Designing a nanobody against a YdhG-like protein

The target is a YdhG-like domain-containing protein from Paenibacillaceae, and the sequence here may be just one domain of it. The site is a mostly helical surface that brings together two separate stretches of the chain, mixing nonpolar side chains with many charged ones. The binder is a 113-residue nanobody (VHH). All structures and changes in binding described here are computed, and none has been measured.

Target sequence: MTAKKDNNKTKKLTGQEQAEKFLSELNHPLKPEIEYVRNIIREANDQLSEHMKWNAPSYFIHGDDRITFNLHGKEGFRLIFHCGSKVTEHAKGKPLFEDSTELLEWLAGDRAAIRFRSLDEIELKKESLKQVVNKWIDVTKDI

Starting nanobody: EVQLVESGGGVVQPGGSLRLSCVASRIIFSKTPMAWYRQTPGNQRDWLATILRSGTKIYADSVKGRFTVSRDNAKNTVYLQMNSLRPEDTALYYCRDSNDGYWGQGTLVTVSS

The predicted pose of the binder on its target:
Amino acid sequence: MTAKKDNNKTKKLTGQEQAEKFLSELNHPLKPEIEYVRNIIREANDQLSEHMKWNAPSYFIHGDDRITFNLHGKEGFRLIFHCGSKVTEHAKGKPLFEDSTELLEWLAGDRAAIRFRSLDEIELKKESLKQVVNKWIDVTKDI
Amino acid sequence: EVQLVESGGGVVQPGGSLRLSCVASRIIFSKTPMAWYRQTPGNQRDWLATILRSGTKIYADSVKGRFTVSRDNAKNTVYLQMNSLRPEDTALYYCRDSNDGYWGQGTLVTVSS
Repeated sequence: MTAKKDNNKTKKLTGQEQAEKFLSELNHPLKPEIEYVRNIIREANDQLSEHMKWNAPSYFIHGDDRITFNLHGKEGFRLIFHCGSKVTEHAKGKPLFEDSTELLEWLAGDRAAIRFRSLDEIELKKESLKQVVNKWIDVTKDI
Repeated sequence: EVQLVESGGGVVQPGGSLRLSCVASRIIFSKTPMAWYRQTPGNQRDWLATILRSGTKIYADSVKGRFTVSRDNAKNTVYLQMNSLRPEDTALYYCRDSNDGYWGQGTLVTVSS
């Protein structure tokens, strides 16, 4: 046993552990709402993994991110749906798909957002959010 | 005139259990998300758990699997069952009306050998 070994153990966190630590220390007025949306994403698709990207929890599959929190602001927060590191032909074109839930606000053809403000809003949107999460992953999985 | 009154705090050894209660008055309890927070001296209140009017339960990772929130709408009461308690769970525990932001006075939990 040495000081180097102890120091490495206390400072080396997996991506998942980093996200958990970030959330445990998060001092956001909407923290319960953020955690509720987080639970919905993870329940919707168990193939998604969680880590930290762009200073927020982010959800990835096959090593590339698809859904990321934007936690700026105190009156609300967003989920950003995107294609990670990939450059797609849809960036300047039509949306990747027609969103039947109407939850997505398209920022580009391959990038969209959903804004949340309250527990009641999230509860009402819960099933539609699960649908959009899975649709996004299905459409983008081969990009 | 809204009152939230916590009870059930006390001293317990590590690994022990406590059940906290919070009785609410003069709110529409059955339609109100209720939450538990805790606070140590010199720190902000930390969110622990919320129970929605639907019965949906949401937990902070630090307490998931050890704490269970529940409600009894007939008694206007929200509960926090705390199991496998650790010294770092020592804190003043508050319930909160999540809609209007009312707080109780807190109940002290001390986990020490």

Residues are numbered sequentially along each chain, without an antibody numbering scheme. In the starting model, the nanobody's CDR2 loop lays Leu52, Thr56 and Ile58 against target Tyr36. Leu52 also reaches target Leu119, Ile58 touches target Glu35, and Ser54 hydrogen-bonds to target Glu123. Pro33 in CDR1 rests on target Leu119 as well. From the framework, Trp47 covers target Lys31, Pro32 and Glu35, Gln44 hydrogen-bonds to target Asn27, and Asp61 forms a salt bridge with target Arg38 while sitting near the like charge of target Glu20.

Every substitution is in the nanobody. Each variant is built on and compared with the parent, meaning the best design up to that point.

1. Leu52Val, in CDR2, comes out ahead in the prediction. Leucine spans target Tyr36 and Leu119, whereas the shorter valine keeps only Tyr36, and the nanobody's Trp47 also loses touch with target Lys31. A gain that comes with lost contacts is not explained by the contacts themselves. One possibility is that a compact, beta-branched side chain lets the loop sit more comfortably against the target. Val52 is carried forward.

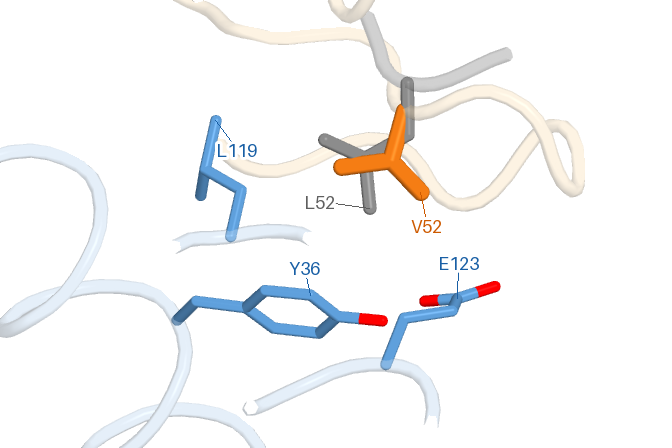
Leu52Val beside target Tyr36, Leu119 and Glu123, with the old side chain in gray, the new one in orange and target residues in blue, as in all the close-ups. Dashes in these pictures mark polar contacts in a single prediction; the text goes by what most predictions agree on, which may be fewer bonds.

2. Ser98Asn, in CDR3, is predicted to weaken binding sharply. The parent's serine only grazes target Leu119, and with asparagine the nanobody has no reliable placement on the target. An amide is not an obvious partner for a leucine, but so slight an original contact does not account for so large a loss. The parent keeps Ser98.

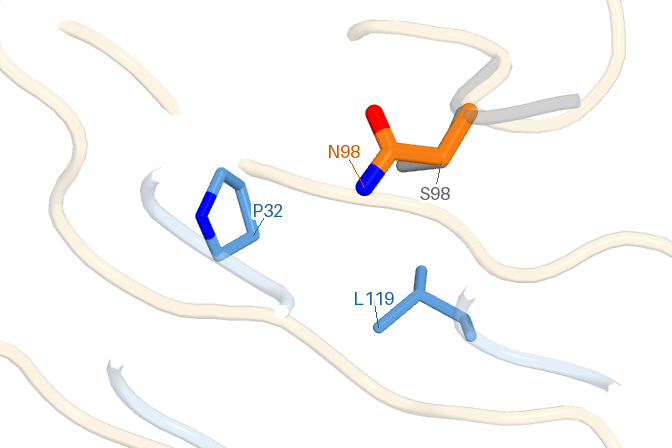
Ser98Asn near target Pro32 and Leu119, with the variant laid onto the parent's pose.

3. With Pro33Leu in CDR1, the modelled interaction gets much weaker. Proline lies against target Leu119, while the leucine variant yields no trustworthy binding arrangement. Both side chains are nonpolar, so greasiness alone is evidently not enough. Proline is compact and restricts the backbone, and either property may matter here. Pro33 stays.

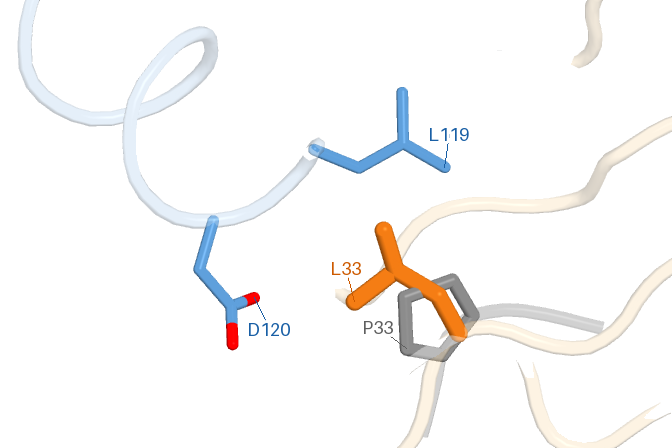
Pro33Leu next to target Leu119 and Asp120.

4. Thr56Met, in CDR2, makes a far poorer predicted binder. In the parent, threonine touches target Tyr36 and hydrogen-bonds to target Lys126. With methionine, the position of the whole nanobody becomes uncertain. A flexible, nonpolar chain may be a poor match for a spot with an aromatic ring on one side and charged groups on the other. The substitution is dropped.

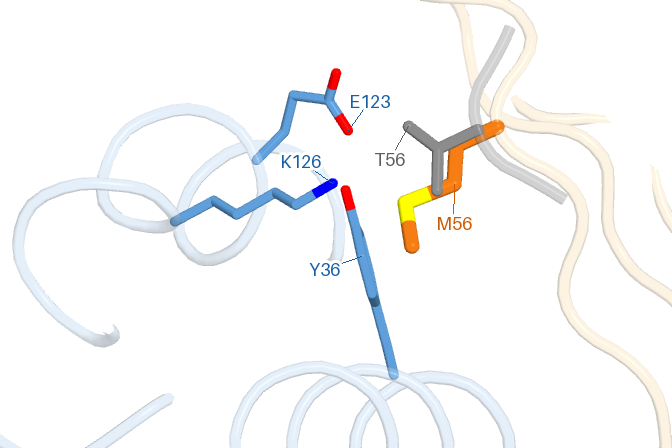
Thr56Met among target Tyr36, Glu123 and Lys126.

5. Ser54Trp and Ile58Phe in CDR2, together with Ser98Arg in CDR3, come out far behind in the prediction. The original residues supply a hydrogen bond to target Glu123, contact with target Glu35 and Tyr36, and a light touch on target Leu119, respectively. The variant has no dependable pose. All three replacements are bulkier, which makes crowding plausible, but the loss cannot be assigned to any one of them. None is kept.

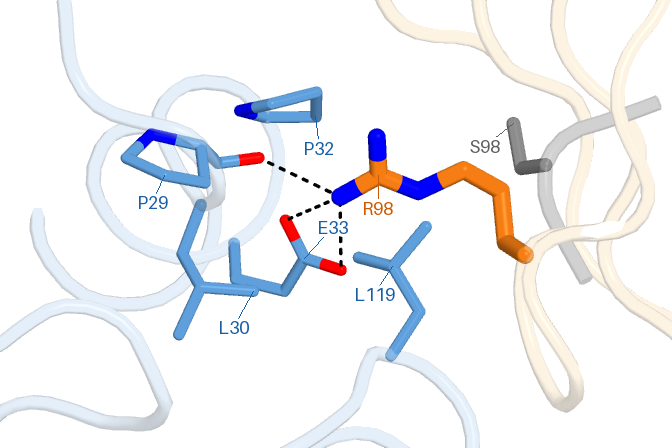
Ser98Arg with target Pro29, Leu30, Pro32, Glu33 and Leu119.

6. Ile58Lys is expected to hurt a great deal. Isoleucine in this CDR2 position nestles against target Glu35 and Tyr36, and the lysine variant fails to settle convincingly on the target. A nearby glutamate might seem to invite a positive charge, but glutamate also has a nonpolar stem. The likely need here is a shaped hydrocarbon surface against that stem and the tyrosine ring. Ile58 remains.

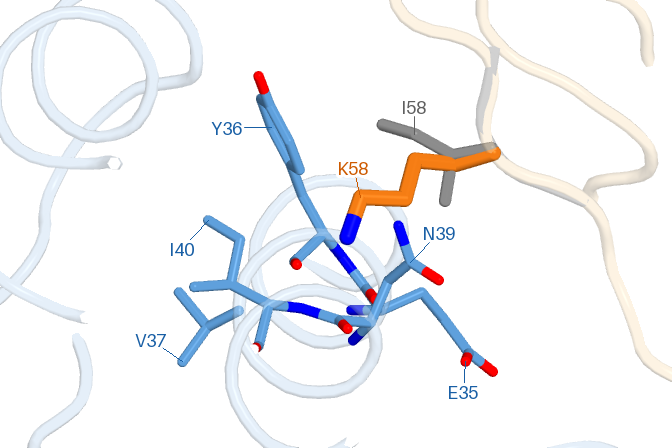
Ile58Lys laid onto the parent's pose, near target Glu35, Tyr36, Val37, Asn39 and Ile40.

7. Ser98Tyr is a poorer predicted binder than the parent. Where serine hardly reaches target Leu119, tyrosine meets target Pro32, Glu33 and Leu119 and hydrogen-bonds to Glu33. The nanobody's Val52 also picks up target Leu119 and Glu123. The added contacts do not explain the decline, although fitting a rigid ring here could carry a cost in strain or in burying the target's carboxylate. The parent is unchanged.

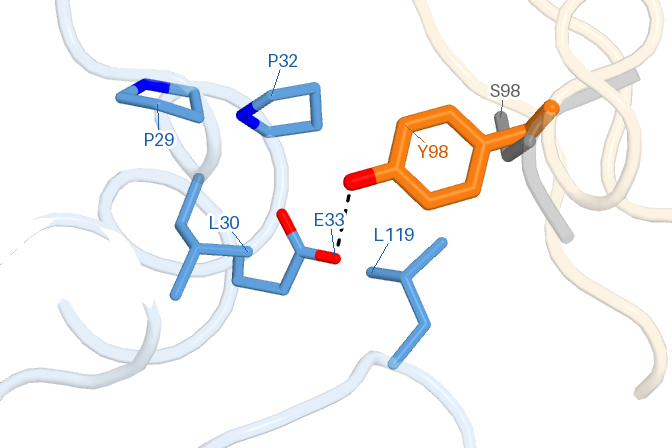
Ser98Tyr alongside target Pro29, Leu30, Pro32, Glu33 and Leu119.

8. Combining Thr56Tyr in CDR2 with Ser98Asn and Asp100Ser in CDR3 is predicted to strengthen binding. Tyr56 keeps the contact with target Tyr36 and trades threonine's hydrogen bond to target Lys126 for one to target Glu43, which it also lies against. Asn98 makes fuller contact with target Leu119 than serine does. Position 100 has no lasting target contact as either residue, though the change removes a negative charge. The longer reach of Tyr56 is an attractive explanation, but this variant does not separate the three effects. Ser98Asn does badly alone in variant 2, so its effect seems to depend on its surroundings. All three substitutions pass into the new parent.

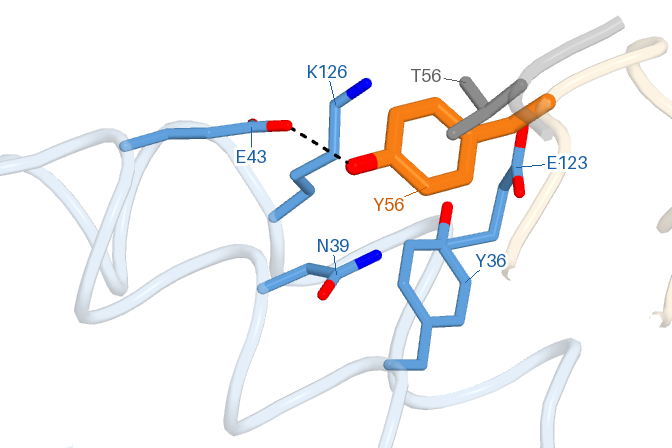
Thr56Tyr with target Tyr36, Asn39, Glu43, Glu123 and Lys126.

9. The modelled interaction gets far weaker when Pro33Leu, Ser54Gly and Asn98Ala are made together. In the parent, Pro33 and Asn98 both meet target Leu119, while Ser54 touches and hydrogen-bonds to target Glu123. No credible pose survives the change. Pro33Leu is already damaging alone in variant 3 and could be sufficient, so this says little about glycine or alanine individually. The set is discarded.

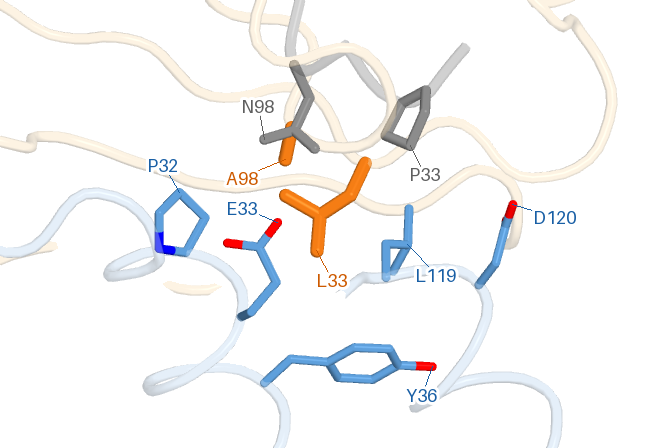
Pro33Leu and Asn98Ala near target Pro32, Glu33, Tyr36, Leu119 and Asp120.

10. Asn98Met is expected to help. Asparagine contacts only target Leu119, and methionine keeps that contact while extending to target Pro32. Both partners are nonpolar, which suits a thioether side chain. Tyrosine reaches them too in variant 7, on an earlier parent, without benefit, so the advantage may lie in a slim, flexible chain that can adapt to the space. Met98 joins the parent.

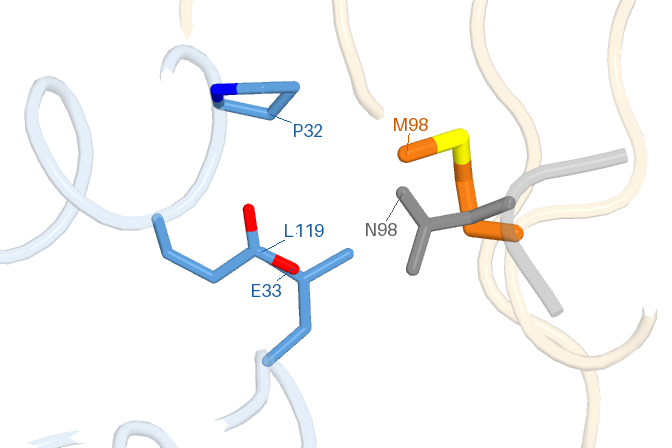
Asn98Met beside target Pro32, Glu33 and Leu119.

11. Met98Gly falls far behind in the prediction. The contacts with target Pro32 and Leu119 disappear, and glycine makes no consistent contact in their place. This supports the idea that covering the nonpolar patch matters, although glycine may also loosen the CDR3 backbone. Methionine is retained.

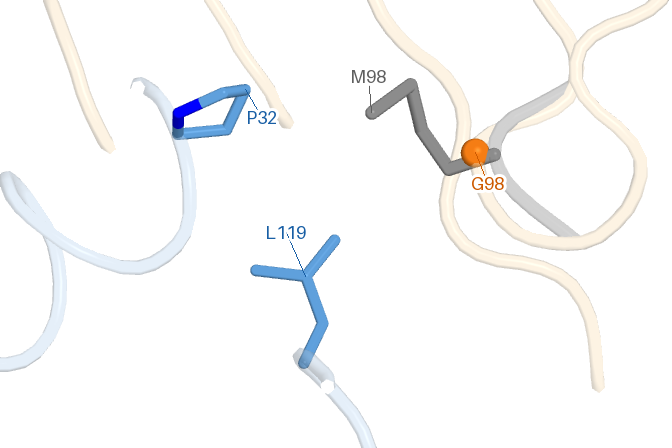
Met98Gly next to target Pro32 and Leu119.

12. Tyr56Phe is predicted to weaken binding. The parent's tyrosine touches target Tyr36, Glu43 and Lys126 and hydrogen-bonds to Glu43. Phenylalanine holds on to Tyr36 and Lys126 and gains target Asn39, but loses Glu43 altogether. Since the two side chains differ only by a hydroxyl, this is good evidence that the link to Glu43 contributes in the model. The ring alone is enough to preserve a pose, but Tyr56 stays.

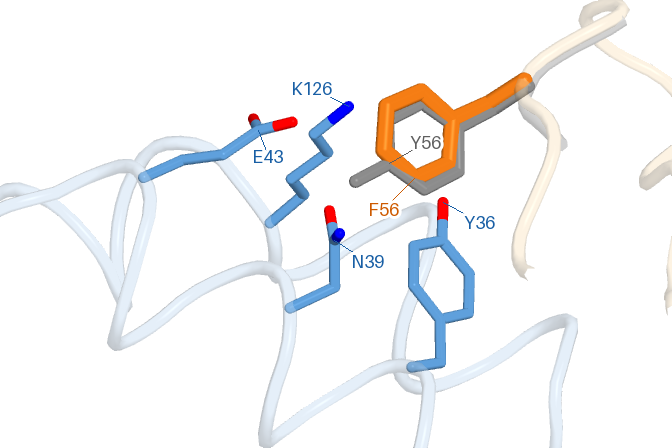
Tyr56Phe among target Tyr36, Asn39, Glu43 and Lys126.

13. Ile58Tyr gives a much poorer predicted binder. Isoleucine's fit against target Glu35 and Tyr36 gives way to a complex that cannot be modelled with any assurance. The aromatic ring that suits position 56 is probably too large or too flat two residues along the loop. The parent keeps its isoleucine.

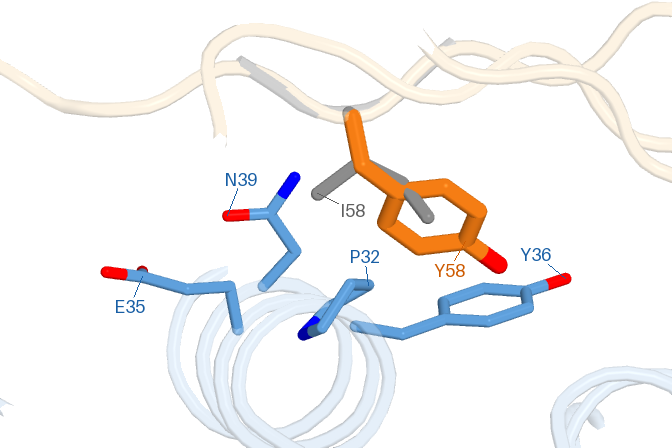
Ile58Tyr laid onto the parent's pose, with target Pro32, Glu35, Tyr36 and Asn39.

14. Lys57His, also in CDR2, comes out behind in the prediction. Lysine and histidine each just brush target Asn39, so direct contacts offer no explanation. Histidine is mostly uncharged at neutral pH, and losing a positive charge near a glutamate-rich surface might matter, as might a change in the loop's preferred shape. Lys57 is kept.

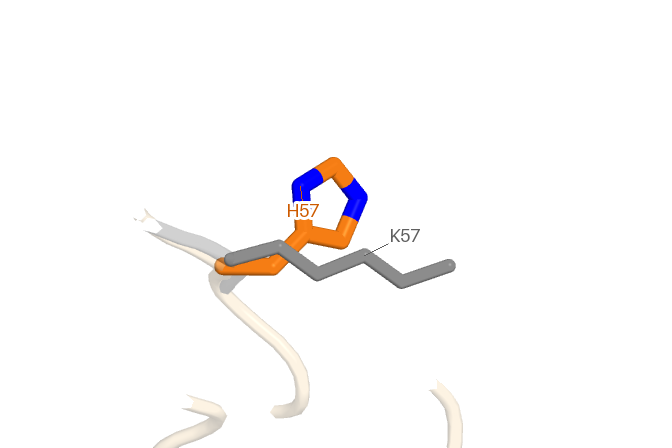
Lys57His, with no target residue close enough to be drawn.

15. Ser54Ala, Tyr56Leu and Ile58Arg, all in CDR2, are together expected to hurt badly. In the parent, Ser54 bonds to target Glu123 through both backbone and side chain, Tyr56 spans target Tyr36, Glu43 and Lys126, and Ile58 sits against target Glu35 and Tyr36. The variant has no well-defined placement. It removes two hydrogen-bonding hydroxyls and puts a charge where lysine is already poorly tolerated, so there are several possible causes and none is isolated. The parent stands.

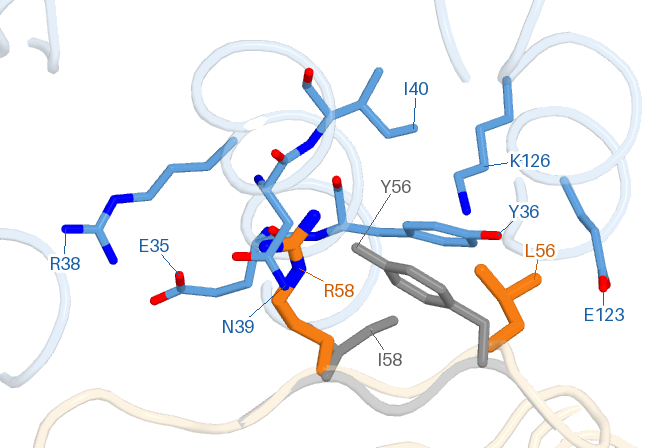
Ile58Arg and Tyr56Leu laid onto the parent's pose, near target Glu35, Tyr36, Arg38, Asn39, Ile40, Glu123 and Lys126.

16. Arg53Asn makes the modelled interaction much weaker. This CDR2 arginine only skims target Asp120 and Glu123, and asparagine has no steady partner on the target. The effect spreads along the loop: Ser54 loses its backbone hydrogen bond to target Glu123, and Tyr56 loses contact with target Lys126. Arginine may provide attraction to the two acidic side chains and help hold its neighbors in place. A residue with little direct contact can still matter greatly, and Arg53 is retained.

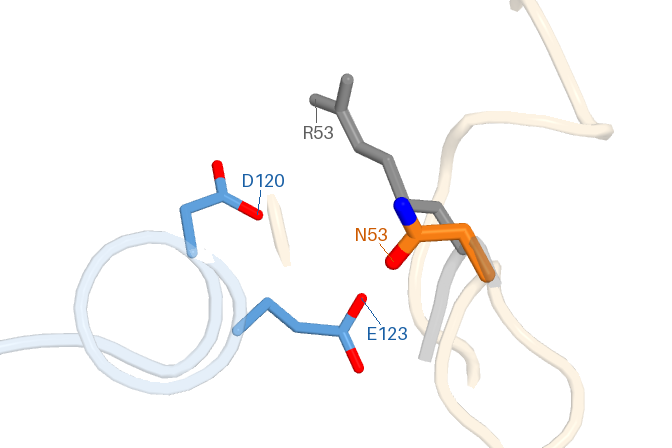
Arg53Asn near target Asp120 and Glu123.

17. Ile58Leu is a poorer predicted binder. Leucine preserves the contact with target Tyr36 but gives up the one with target Glu35. These side chains are isomers of similar hydrophobicity, so the difference points to shape, with isoleucine's branch near the backbone apparently better placed to meet both partners. The loss is milder than with lysine or tyrosine, but Ile58 is still preferred.

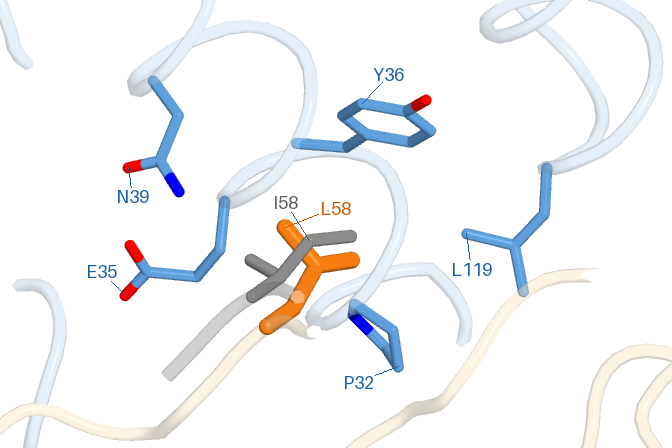
Ile58Leu with target Pro32, Glu35, Tyr36, Asn39 and Leu119.

18. Val52Leu, Arg53Gln and Lys57Leu together are predicted to weaken binding greatly. The nanobody shifts on the target. Position 52 leaves target Tyr36 and Glu123 for target Leu13 and Glu17, and position 53 moves from the edge of target Asp120 and Glu123 to the edge of target Gln16 and Glu17. Position 57, formerly brushing target Asn39, makes a backbone hydrogen bond to target Asn8. Pro33 loses target Leu119, and Ser54 loses both bonds to target Glu123. Leu52 is compatible with the original site in the starting design, so the removal of two positive charges is a reasonable suspect, though it is not tested separately. These substitutions are not adopted.

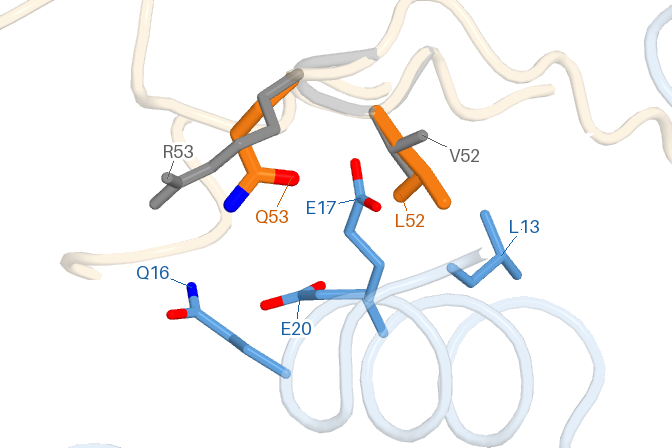
Val52Leu and Arg53Gln near target Leu13, Gln16, Glu17 and Glu20, with the old binder laid onto the new pose.

The best design overall is variant 10, which carries Leu52Val, Thr56Tyr, Ser98Met and Asp100Ser relative to the start. It is a far better predicted binder than the starting nanobody, and its interface is modelled with confidence.

Final nanobody: EVQLVESGGGVVQPGGSLRLSCVASRIIFSKTPMAWYRQTPGNQRDWLATIVRSGYKIYADSVKGRFTVSRDNAKNTVYLQMNSLRPEDTALYYCRDMNSGYWGQGTLVTVSS

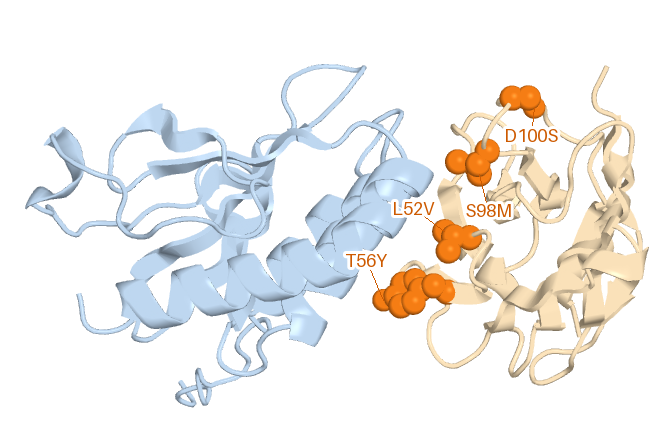
The whole final complex, with the target in pale blue, the binder in pale orange and the side chains that differ from the start as orange spheres.

On this target, the predictions favor a binder that fits closely around target Tyr36 and Leu119 and hydrogen-bonds to the neighboring glutamates. Nanobody CDR2 carries much of this, with a compact valine at 52, isoleucine at 58 against target Glu35 and Tyr36, and tyrosine at 56 offering its ring to target Tyr36 and its hydroxyl to target Glu43. Ser54 bonds to target Glu123, although it is never substituted alone. Arg53 and Lys57 are worth keeping despite their slight contacts, possibly for their charge. Around target Leu119, the preference is for proline at nanobody position 33 and a flexible, nonpolar methionine at 98 that also reaches target Pro32.

The nanobody framework adds Trp47 against target Lys31, Pro32 and Glu35, Gln44 bonded to target Asn27, and Asp61 paired with target Arg38. Like charges remain close between nanobody Asp61 and target Glu20, and between nanobody Lys64 and target Arg42. None of these framework positions is varied, and the contribution of Ser100 is unresolved.

In the nanobody, the predictions argue against charged or aromatic residues at 58, and even against leucine there. They also disfavor leucine at 33, methionine or phenylalanine at 56, glycine or tyrosine at 98, and the replacements tried for the basic residues at 53 and 57. Well-matched shape and well-placed polar groups appear to count for more here than simply adding contacts.